Editing a nanobody against an anti-sigma factor antagonist

The target is an anti-sigma factor antagonist from an Actinomycetes bacterium, possibly a single domain of it: MGVGFEAEVDAGVVRIALSGDLDVSTAPSVEERLVELEDGGAERVILDLRGLGFIDSTGLSLLINADRRARRAGRRVTIVSGTGAPRRILETTGLKGRLDIVEDEPSSADAAEG

The starting binder is a nanobody of 124 residues: QVQLVESVGGLVQPGDSLRLSCAASGPRSDFLSMAWFRQVPGKEREFVSHISWGGRANYADSVEGRFTISRDSAKRTVYLQMNTLAPEDTAAYYCAASTKWSDSYSDPSVYSSWGQGTLVTVSS

Structure prediction before any mutation:
Amino acid sequence: MGVGFEAEVDAGVVRIALSGDLDVSTAPSVEERLVELEDGGAERVILDLRGLGFIDSTGLSLLINADRRARRAGRRVTIVSGTGAPRRILETTGLKGRLDIVEDEPSSADAAEG
Amino acid sequence: QVQLVESVGGLVQPGDSLRLSCAASGPRSDFLSMAWFRQVPGKEREFVSHISWGGRANYADSVEGRFTISRDSAKRTVYLQMNTLAPEDTAAYYCAASTKWSDSYSDPSVYSSWGQGTLVTVSS
Repeated sequence: MGVGFEAEVDAGVVRIALSGDLDVSTAPSVEERLVELEDGGAERVILDLRGLGFIDSTGLSLLINADRRARRAGRRVTIVSGTGAPRRILETTGLKGRLDIVEDEPSSADAAEG
Repeated sequence: QVQLVESVGGLVQPGDSLRLSCAASGPRSDFLSMAWFRQVPGKEREFVSHISWGGRANYADSVEGRFTISRDSAKRTVYLQMNTLAPEDTAAYYCAASTKWSDSYSDPSVYSSWGQGTLVTVSS
């Protein structure tokens, strides 16, 4: 099964919802699209993983690289983990303390003010 | 409510160039994609060009190499530079925009905002 990628912009905040599997076969195309949206100058990115059923080390590297790119550019990436497999993997790998992770999506108005 | 306004088109000769612009008006006009379509009376709206948030451009085969889409740095205005115009380019040109991502950028149904259209006539 592949990966779904939905994105929308509102008030300078780009929200990206991923679904399906984020792994070695799907991560490169997701990263290409993510970088394109970052290069467009979004002030804030919300990366919503609640629709993922699976994420592997390649998918985790994508998240780490997105955070690194954002920090270099003075921007924020917030990751919405939900309560499923992405949250468990982020906790197990110790990334919860290194990335800006929330369980539930902040509102667009709140995100725009941050 | 976002409104898209195209520049005035024109009547030109074959081989001429013309530049169209489309400006977004409203409090906030954030778009992940903007596009140009055209329509000849009696025919369906035809894809011309698309530009993504990051600046990547796509073109219909019939205009590739002759038309160039671009955006200003403020990202409120999209342009279509039309070179080497021919009578078959005669149409009403429409600007379109979406706040949502879609790989189906040539499908009119993915765009939520549309301009009123501007007529470009290339004499035969």

The site on the target takes in strand residues Phe5, Ala7, Glu8, Val9, Asp10 and Val14, helix residues Glu32, Arg33, Glu36, Leu37, Asp39 and Gly40, and loop residues Ala11, Gly12, Gly41 and Ala42. Numbering runs sequentially along each chain, without an antibody scheme. All structures and effects on binding here come from computer prediction, and none from a laboratory test.

Every edit is to the binder. Each mutant is made from, and compared with, the best design so far, called the baseline. At first this is the starting nanobody, which the model cannot place reliably on the target.

1. The CDR1 loop receives glutamate in place of Asp30 and tyrosine in place of Phe31. The predicted outcome for binding is essentially no change. Glu30 rests against the target's Val9 and hydrogen-bonds to the backbone of its Gly12, while Tyr31 only grazes Val9. The baseline offers no dependable contacts for comparison, and these new ones bring no clear advantage, so the edits are set aside.

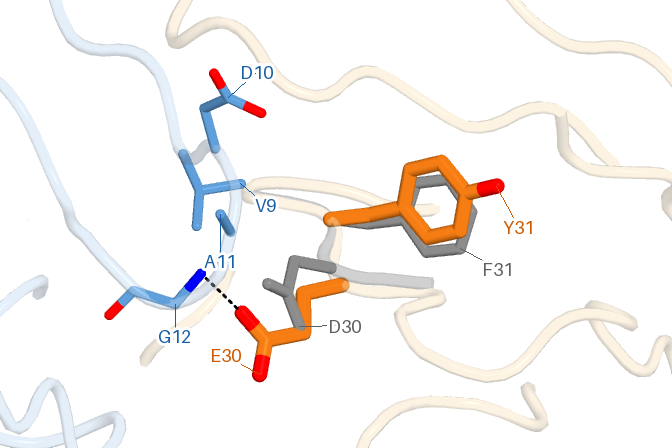
Glutamate in place of Asp30 and tyrosine in place of Phe31, with old side chains gray, new ones orange and the target's Val9, Asp10, Ala11 and Gly12 blue. Here and below, any dashes link polar atoms that lie close in one sampled model; the text follows the consensus of the predictions, so the two can differ.

2. With lysine in place of Trp101 in CDR3, predicted binding is reduced. A broad aromatic ring gives way to a flexible, charged chain, which may remove useful nonpolar surface. Neither design docks convincingly, however, so contacts cannot confirm this. Trp101 stays.

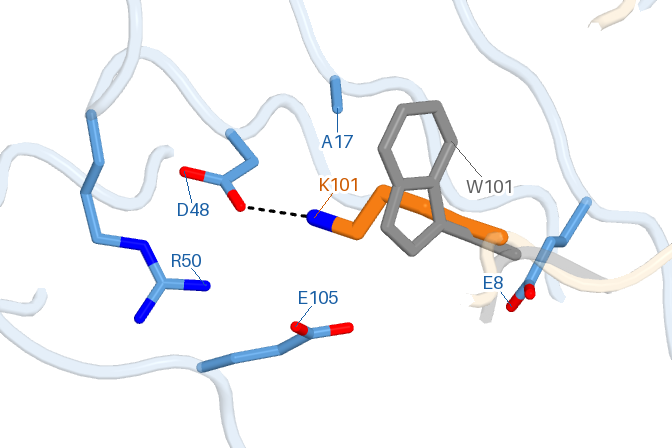
Lysine in place of Trp101, with the old binder laid onto the new pose and the target's Glu8, Ala17, Asp48, Arg50 and Glu105 drawn.

3. The mutant with glycine in place of Arg56 in CDR2 and tyrosine in place of Thr99 in CDR3 lowers predicted binding. Losing a positive charge could matter at a site so rich in acidic residues, as could the added bulk at position 99. With no trustworthy placement before or after, the cause is unresolved, and neither edit is kept.

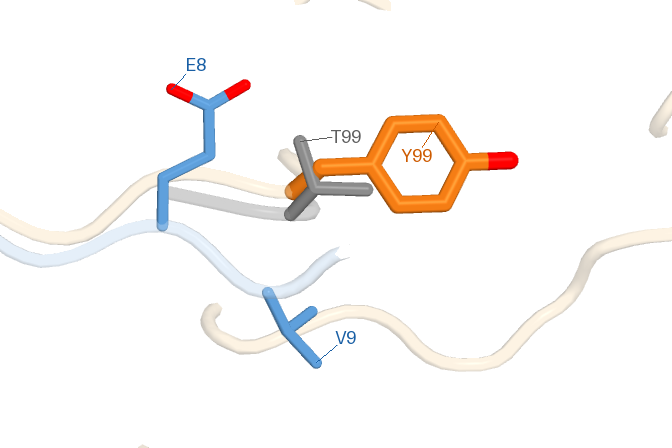
Tyrosine in place of Thr99, with the target's Glu8 and Val9.

4. Following serine in place of Asp30 and isoleucine in place of Gly54 in CDR2, the target is expected to be bound less well than by the baseline. Glycine allows backbone shapes that branched isoleucine resists, which is one possible reason, but there is still no reliable complex to inspect. The starting design remains the baseline.

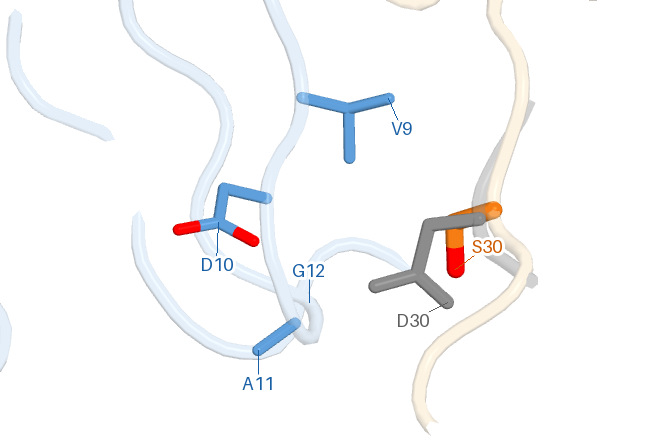
Serine in place of Asp30, with the target's Val9, Asp10, Ala11 and Gly12.

5. Applied together, asparagine in place of Arg28 in CDR1 and tyrosine in place of Trp53 in CDR2 strongly favor predicted binding. The nanobody now takes up a defined position. Tyr53 lies against the target's Val14, Leu37, Gly40 and Ala42, and Asn28 brushes its Asp10. A single ring may fit this patch of small and nonpolar residues better than tryptophan's double ring, though the two edits share the credit. This mutant becomes the baseline.

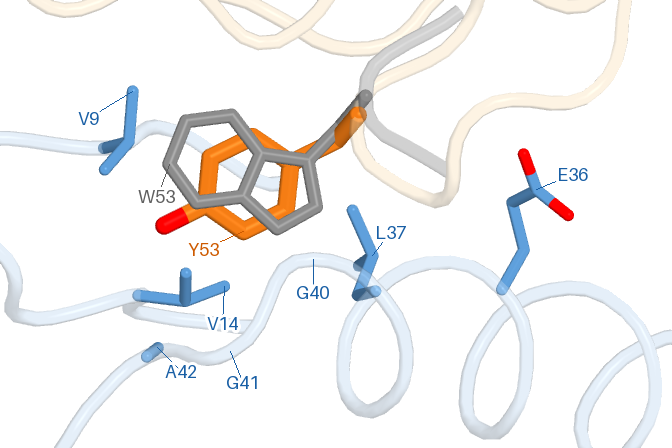
Tyrosine in place of Trp53, with target residues including Val14, Leu37, Gly40 and Ala42.

6. The next edit puts asparagine in place of Asp107 in CDR3. The computed result is about the same binding. Neither side chain makes a lasting contact with the target, which probably explains why removing the charge matters so little. Asp107 is retained.

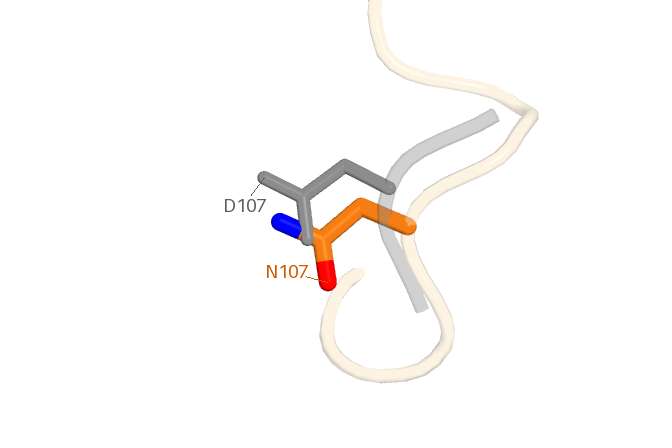
Asparagine in place of Asp107, with no target residue near enough to draw.

7. After glutamate in place of Tyr53 and phenylalanine in place of Gly55, both in CDR2, modelled binding is greatly reduced. In the baseline, Tyr53 covers the nonpolar patch around the target's Leu37, and Gly55 just reaches its Glu36. The mutant can no longer be placed with confidence. A carboxylate is a poor partner for that patch, and a large ring at position 55 may crowd the target's helix. Either could be responsible, and both edits are dropped.

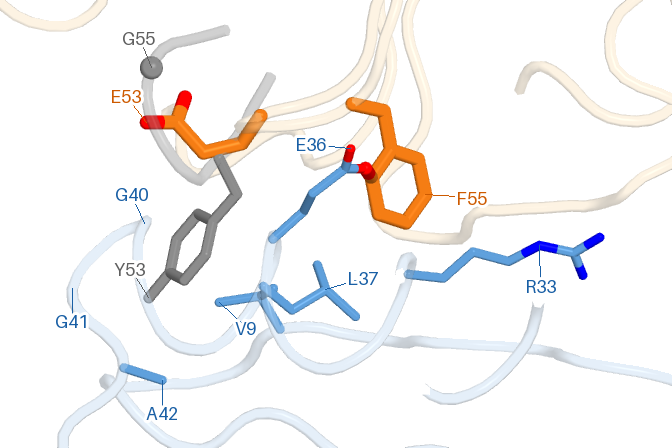
Glutamate in place of Tyr53 and phenylalanine in place of Gly55, with target residues including Glu36, Leu37, Gly40 and Ala42.

8. The mutant carrying lysine in place of Leu32 in CDR1 and tryptophan in place of Tyr53 cuts predicted binding sharply. Leu32 normally nestles among the target's Ala7, Glu8, Val9 and Leu37, between strand and helix, where burying a charge is likely to be costly. The other edit restores the starting residue at position 53. With both nonpolar contacts altered at once, the docking becomes uncertain, and the baseline stands.

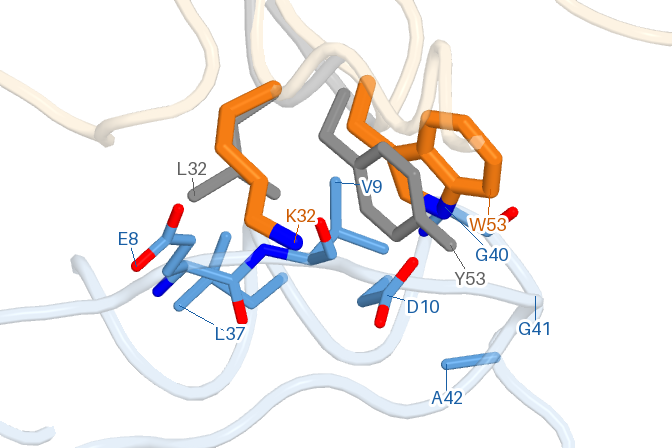
Lysine in place of Leu32 and tryptophan in place of Tyr53, laid onto the earlier design's pose, with target residues including Glu8, Val9, Leu37 and Ala42.

9. Following leucine in place of Ser33 in CDR1, the target is predicted to be bound better than by the baseline. Neither residue touches the target consistently, so contacts do not explain the gain. Leucine might help to support the binder's own loops, but that is conjecture. The edit is carried forward.

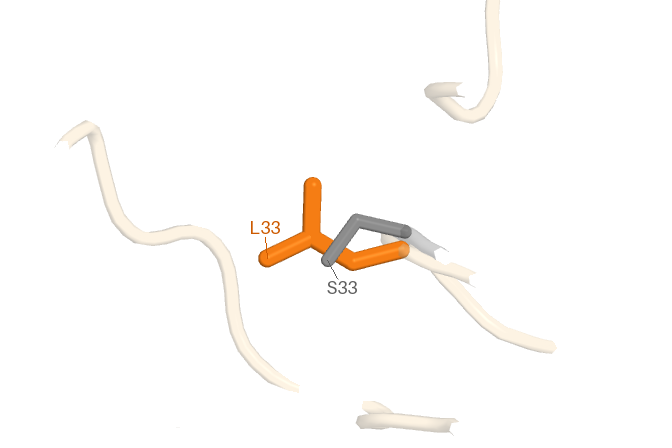
Leucine in place of Ser33, with no target residue within drawing range.

10. Applied to the baseline, methionine in place of Phe31 and valine in place of Leu32 strongly disfavor predicted binding. Phe31 only skims the target's Val9, whereas Leu32 meets both the strand and Leu37 of the helix. The mutant has no dependable docking position. Valine is shorter and branches next to the backbone, so it may not fill leucine's space, although the edit at position 31 could also contribute. Both are discarded.

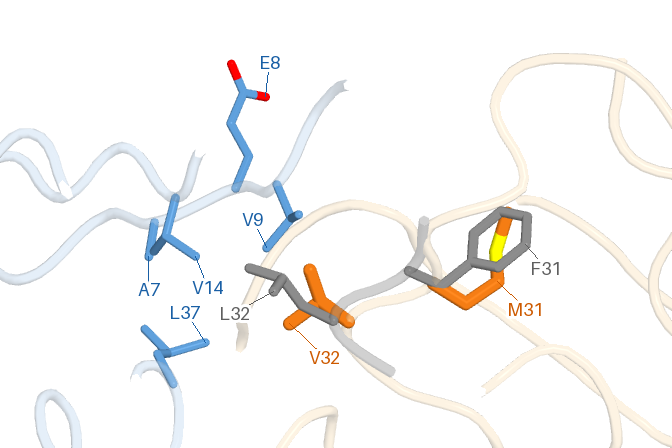
Methionine in place of Phe31 and valine in place of Leu32, with the target's Ala7, Glu8, Val9, Val14 and Leu37.

11. The binder receives threonine in place of Ala57 in CDR2 and lysine in place of Thr99. The predicted outcome is an improvement. Position 57 has no persistent target contact in either form. Lys99 keeps the backbone-to-backbone hydrogen bond with the target's Val9 and adds packing against that residue. Thr99's hydrogen bond to the target's Glu8 is lost, as is the bond from the binder's Asp30 to the Gly12 backbone. Lysine's long chain and positive charge plausibly suit a valine flanked by acidic residues, but no salt bridge appears and neither edit is tested alone. Both enter the baseline.

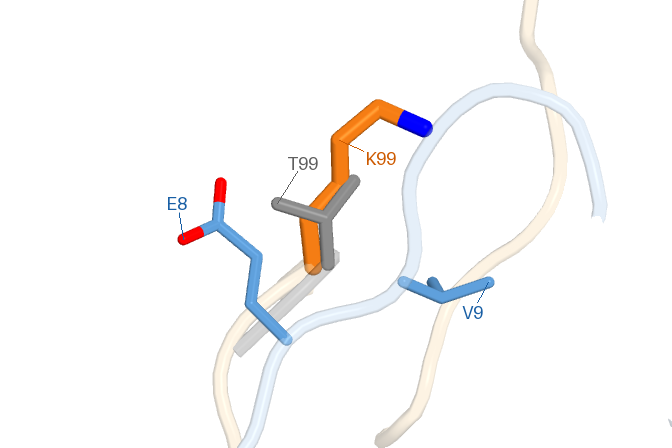
Lysine in place of Thr99, with the target's Glu8 and Val9.

12. With methionine in place of Phe31 and phenylalanine in place of Leu32, computed binding falls steeply. Both positions keep their target neighbors, but contacts shift around them. The binder's Asn28 and Tyr53 lose hydrogen bonds to the backbones of the target's Ala11 and Ala42, respectively. Its Asp30 leaves Val9 and bonds to the Ala11 and Gly12 backbones, while Tyr53 gains contact with Val9. The larger ring at position 32 may seat the binder differently, though Met31 cannot be excluded as a cause. The baseline is unchanged.

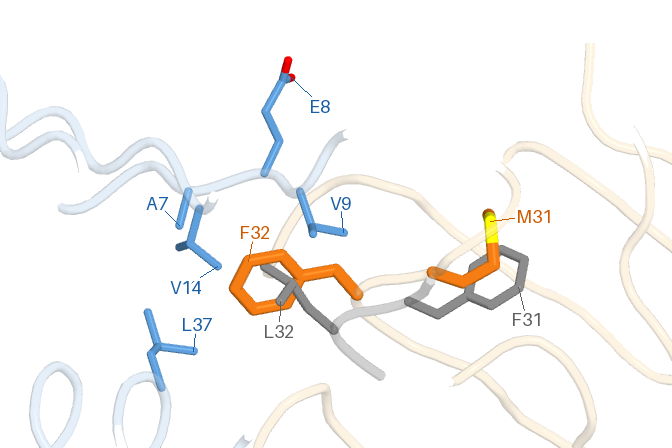
Methionine in place of Phe31 and phenylalanine in place of Leu32, with the target's Ala7, Glu8, Val9, Val14 and Leu37.

13. The mutant with leucine in place of Gly54 and phenylalanine in place of Trp101 greatly weakens predicted binding. In the baseline, the Gly54 backbone hydrogen-bonds to the target's Glu36. Trp101 spans the target's Phe5, Ala7, Glu36 and Leu37 and forms a backbone-to-backbone bond with Ala7. The mutant cannot be positioned reliably. Leucine may crowd the turn, and phenylalanine may cover too little surface. Both ideas fit the earlier declines with Ile54 and Lys101, and neither edit is adopted.

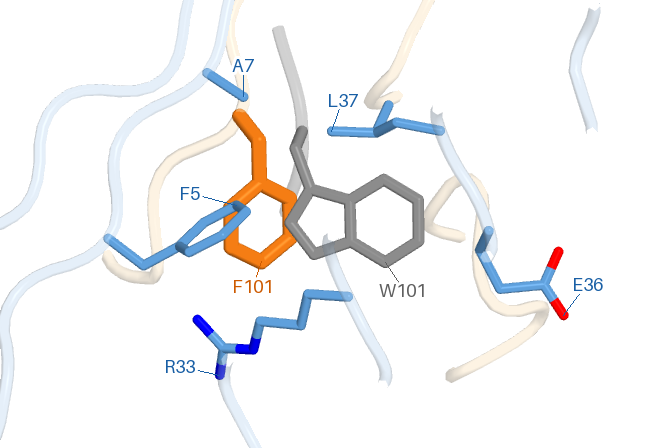
Phenylalanine in place of Trp101, with the target's Phe5, Ala7, Arg33, Glu36 and Leu37.

14. Following methionine in place of Leu32 and asparagine in place of Arg56, the target is expected to be bound less well. Met32 keeps leucine's partners and also reaches the target's Val14. Arg56 forms salt bridges with the target's Glu32 and Glu36, plus a backbone hydrogen bond to Glu36, whereas neutral Asn56 manages only hydrogen bonding to Glu36. Elsewhere, Asn28 loses its bond to Ala11, Asp30 gains one to Gly12, and Tyr53 touches Val9. The lost charge pairing is a likely cost, but methionine may share the blame. The baseline holds.

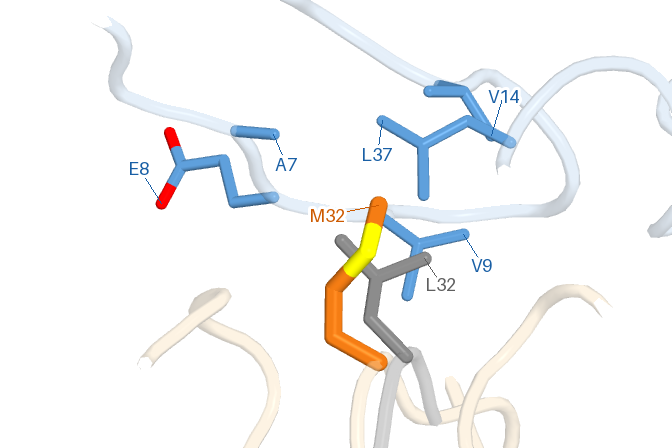
Methionine in place of Leu32, with the target's Ala7, Glu8, Val9, Val14 and Leu37.

15. On its own, isoleucine in place of Leu32 strongly disfavors modelled binding. Ile32 touches the same target residues as leucine, yet the binder's Tyr53 loses its hydrogen bond to the Ala42 backbone and its Lys100 comes away from Glu8. New contacts from Asp30 to Gly12 and from Tyr53 to Val9 do not compensate. Because these side chains are isomers, the result suggests that exact shape matters here, beyond size and hydrophobicity. Leu32 stays.

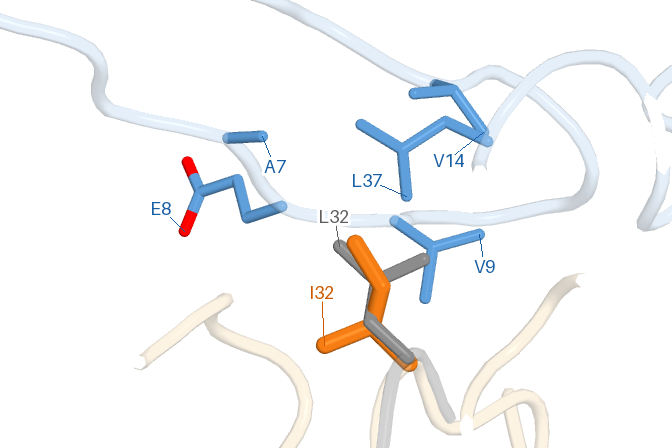
Isoleucine in place of Leu32, with the target's Ala7, Glu8, Val9, Val14 and Leu37.

16. The binder receives threonine in place of Leu32 and glutamine in place of Arg56. The predicted outcome is a large decline. Short, polar Thr32 keeps contact with the target's Glu8 and Val9 but loses Ala7 and Leu37. Gln56 merely leans on Glu36, without arginine's salt bridges or backbone bond. Tyr53 again trades its Ala42 bond for contact with Val9, and Asp30 bonds to the Ala11 backbone. Poorer packing and lost charge pairing probably both contribute, and the edits are not kept.

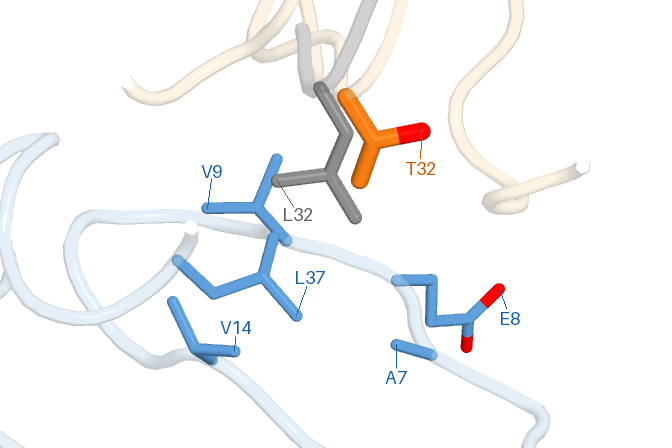
Threonine in place of Leu32, with the target's Ala7, Glu8, Val9, Val14 and Leu37.

The best design overall is mutant 11, which differs from the start by Asn28, Leu33, Tyr53, Thr57 and Lys99. It has a confidently modelled interface and is predicted to bind far better than the starting nanobody. Its sequence is: QVQLVESVGGLVQPGDSLRLSCAASGPNSDFLLMAWFRQVPGKEREFVSHISYGGRTNYADSVEGRFTISRDSAKRTVYLQMNTLAPEDTAAYYCAASKKWSDSYSDPSVYSSWGQGTLVTVSS

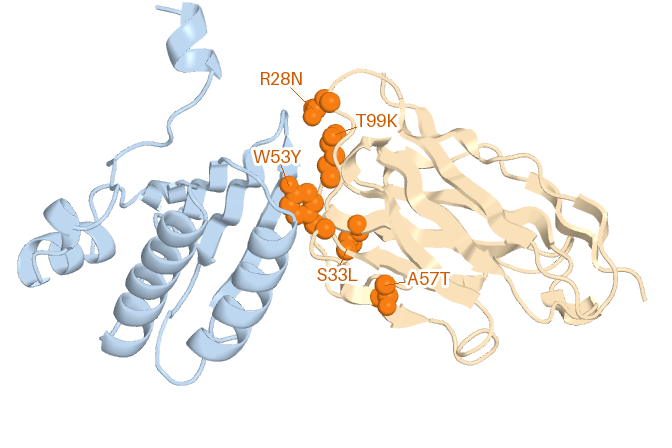
The whole final complex, with the target pale blue, the binder pale orange and side chains that differ from the start as orange spheres.

The predictions favor a binder that covers the nonpolar surface between the target's strand and helix. Leucine at binder position 32 meets Ala7, Val9 and Leu37, tryptophan at 101 extends the cover to Phe5, and tyrosine at 53 lies over Val14, Leu37, Gly40 and Ala42. Along the strand, the backbones of binder residues 99 and 101 hydrogen-bond to Val9 and Ala7, while Asp30 and Lys99 rest against Val9 and Lys100 against Glu8.

Around this core, the models favor complementary polar groups. The binder's Arg56 pairs with the target's Glu32 and Glu36, its Ser52 and Gly54 hydrogen-bond to Glu36, its Asp103 pairs with Arg33, and its Asn28 bonds to Asp10 and the Ala11 backbone. Leu33 is also favored, without any steady target contact.

The predictions argue against replacing the binder's Leu32, even with isoleucine, and against giving up Trp101. They also caution against replacing Tyr53, adding bulk at Gly54 or Gly55, or removing the charge at Arg56, although that evidence comes only from paired edits.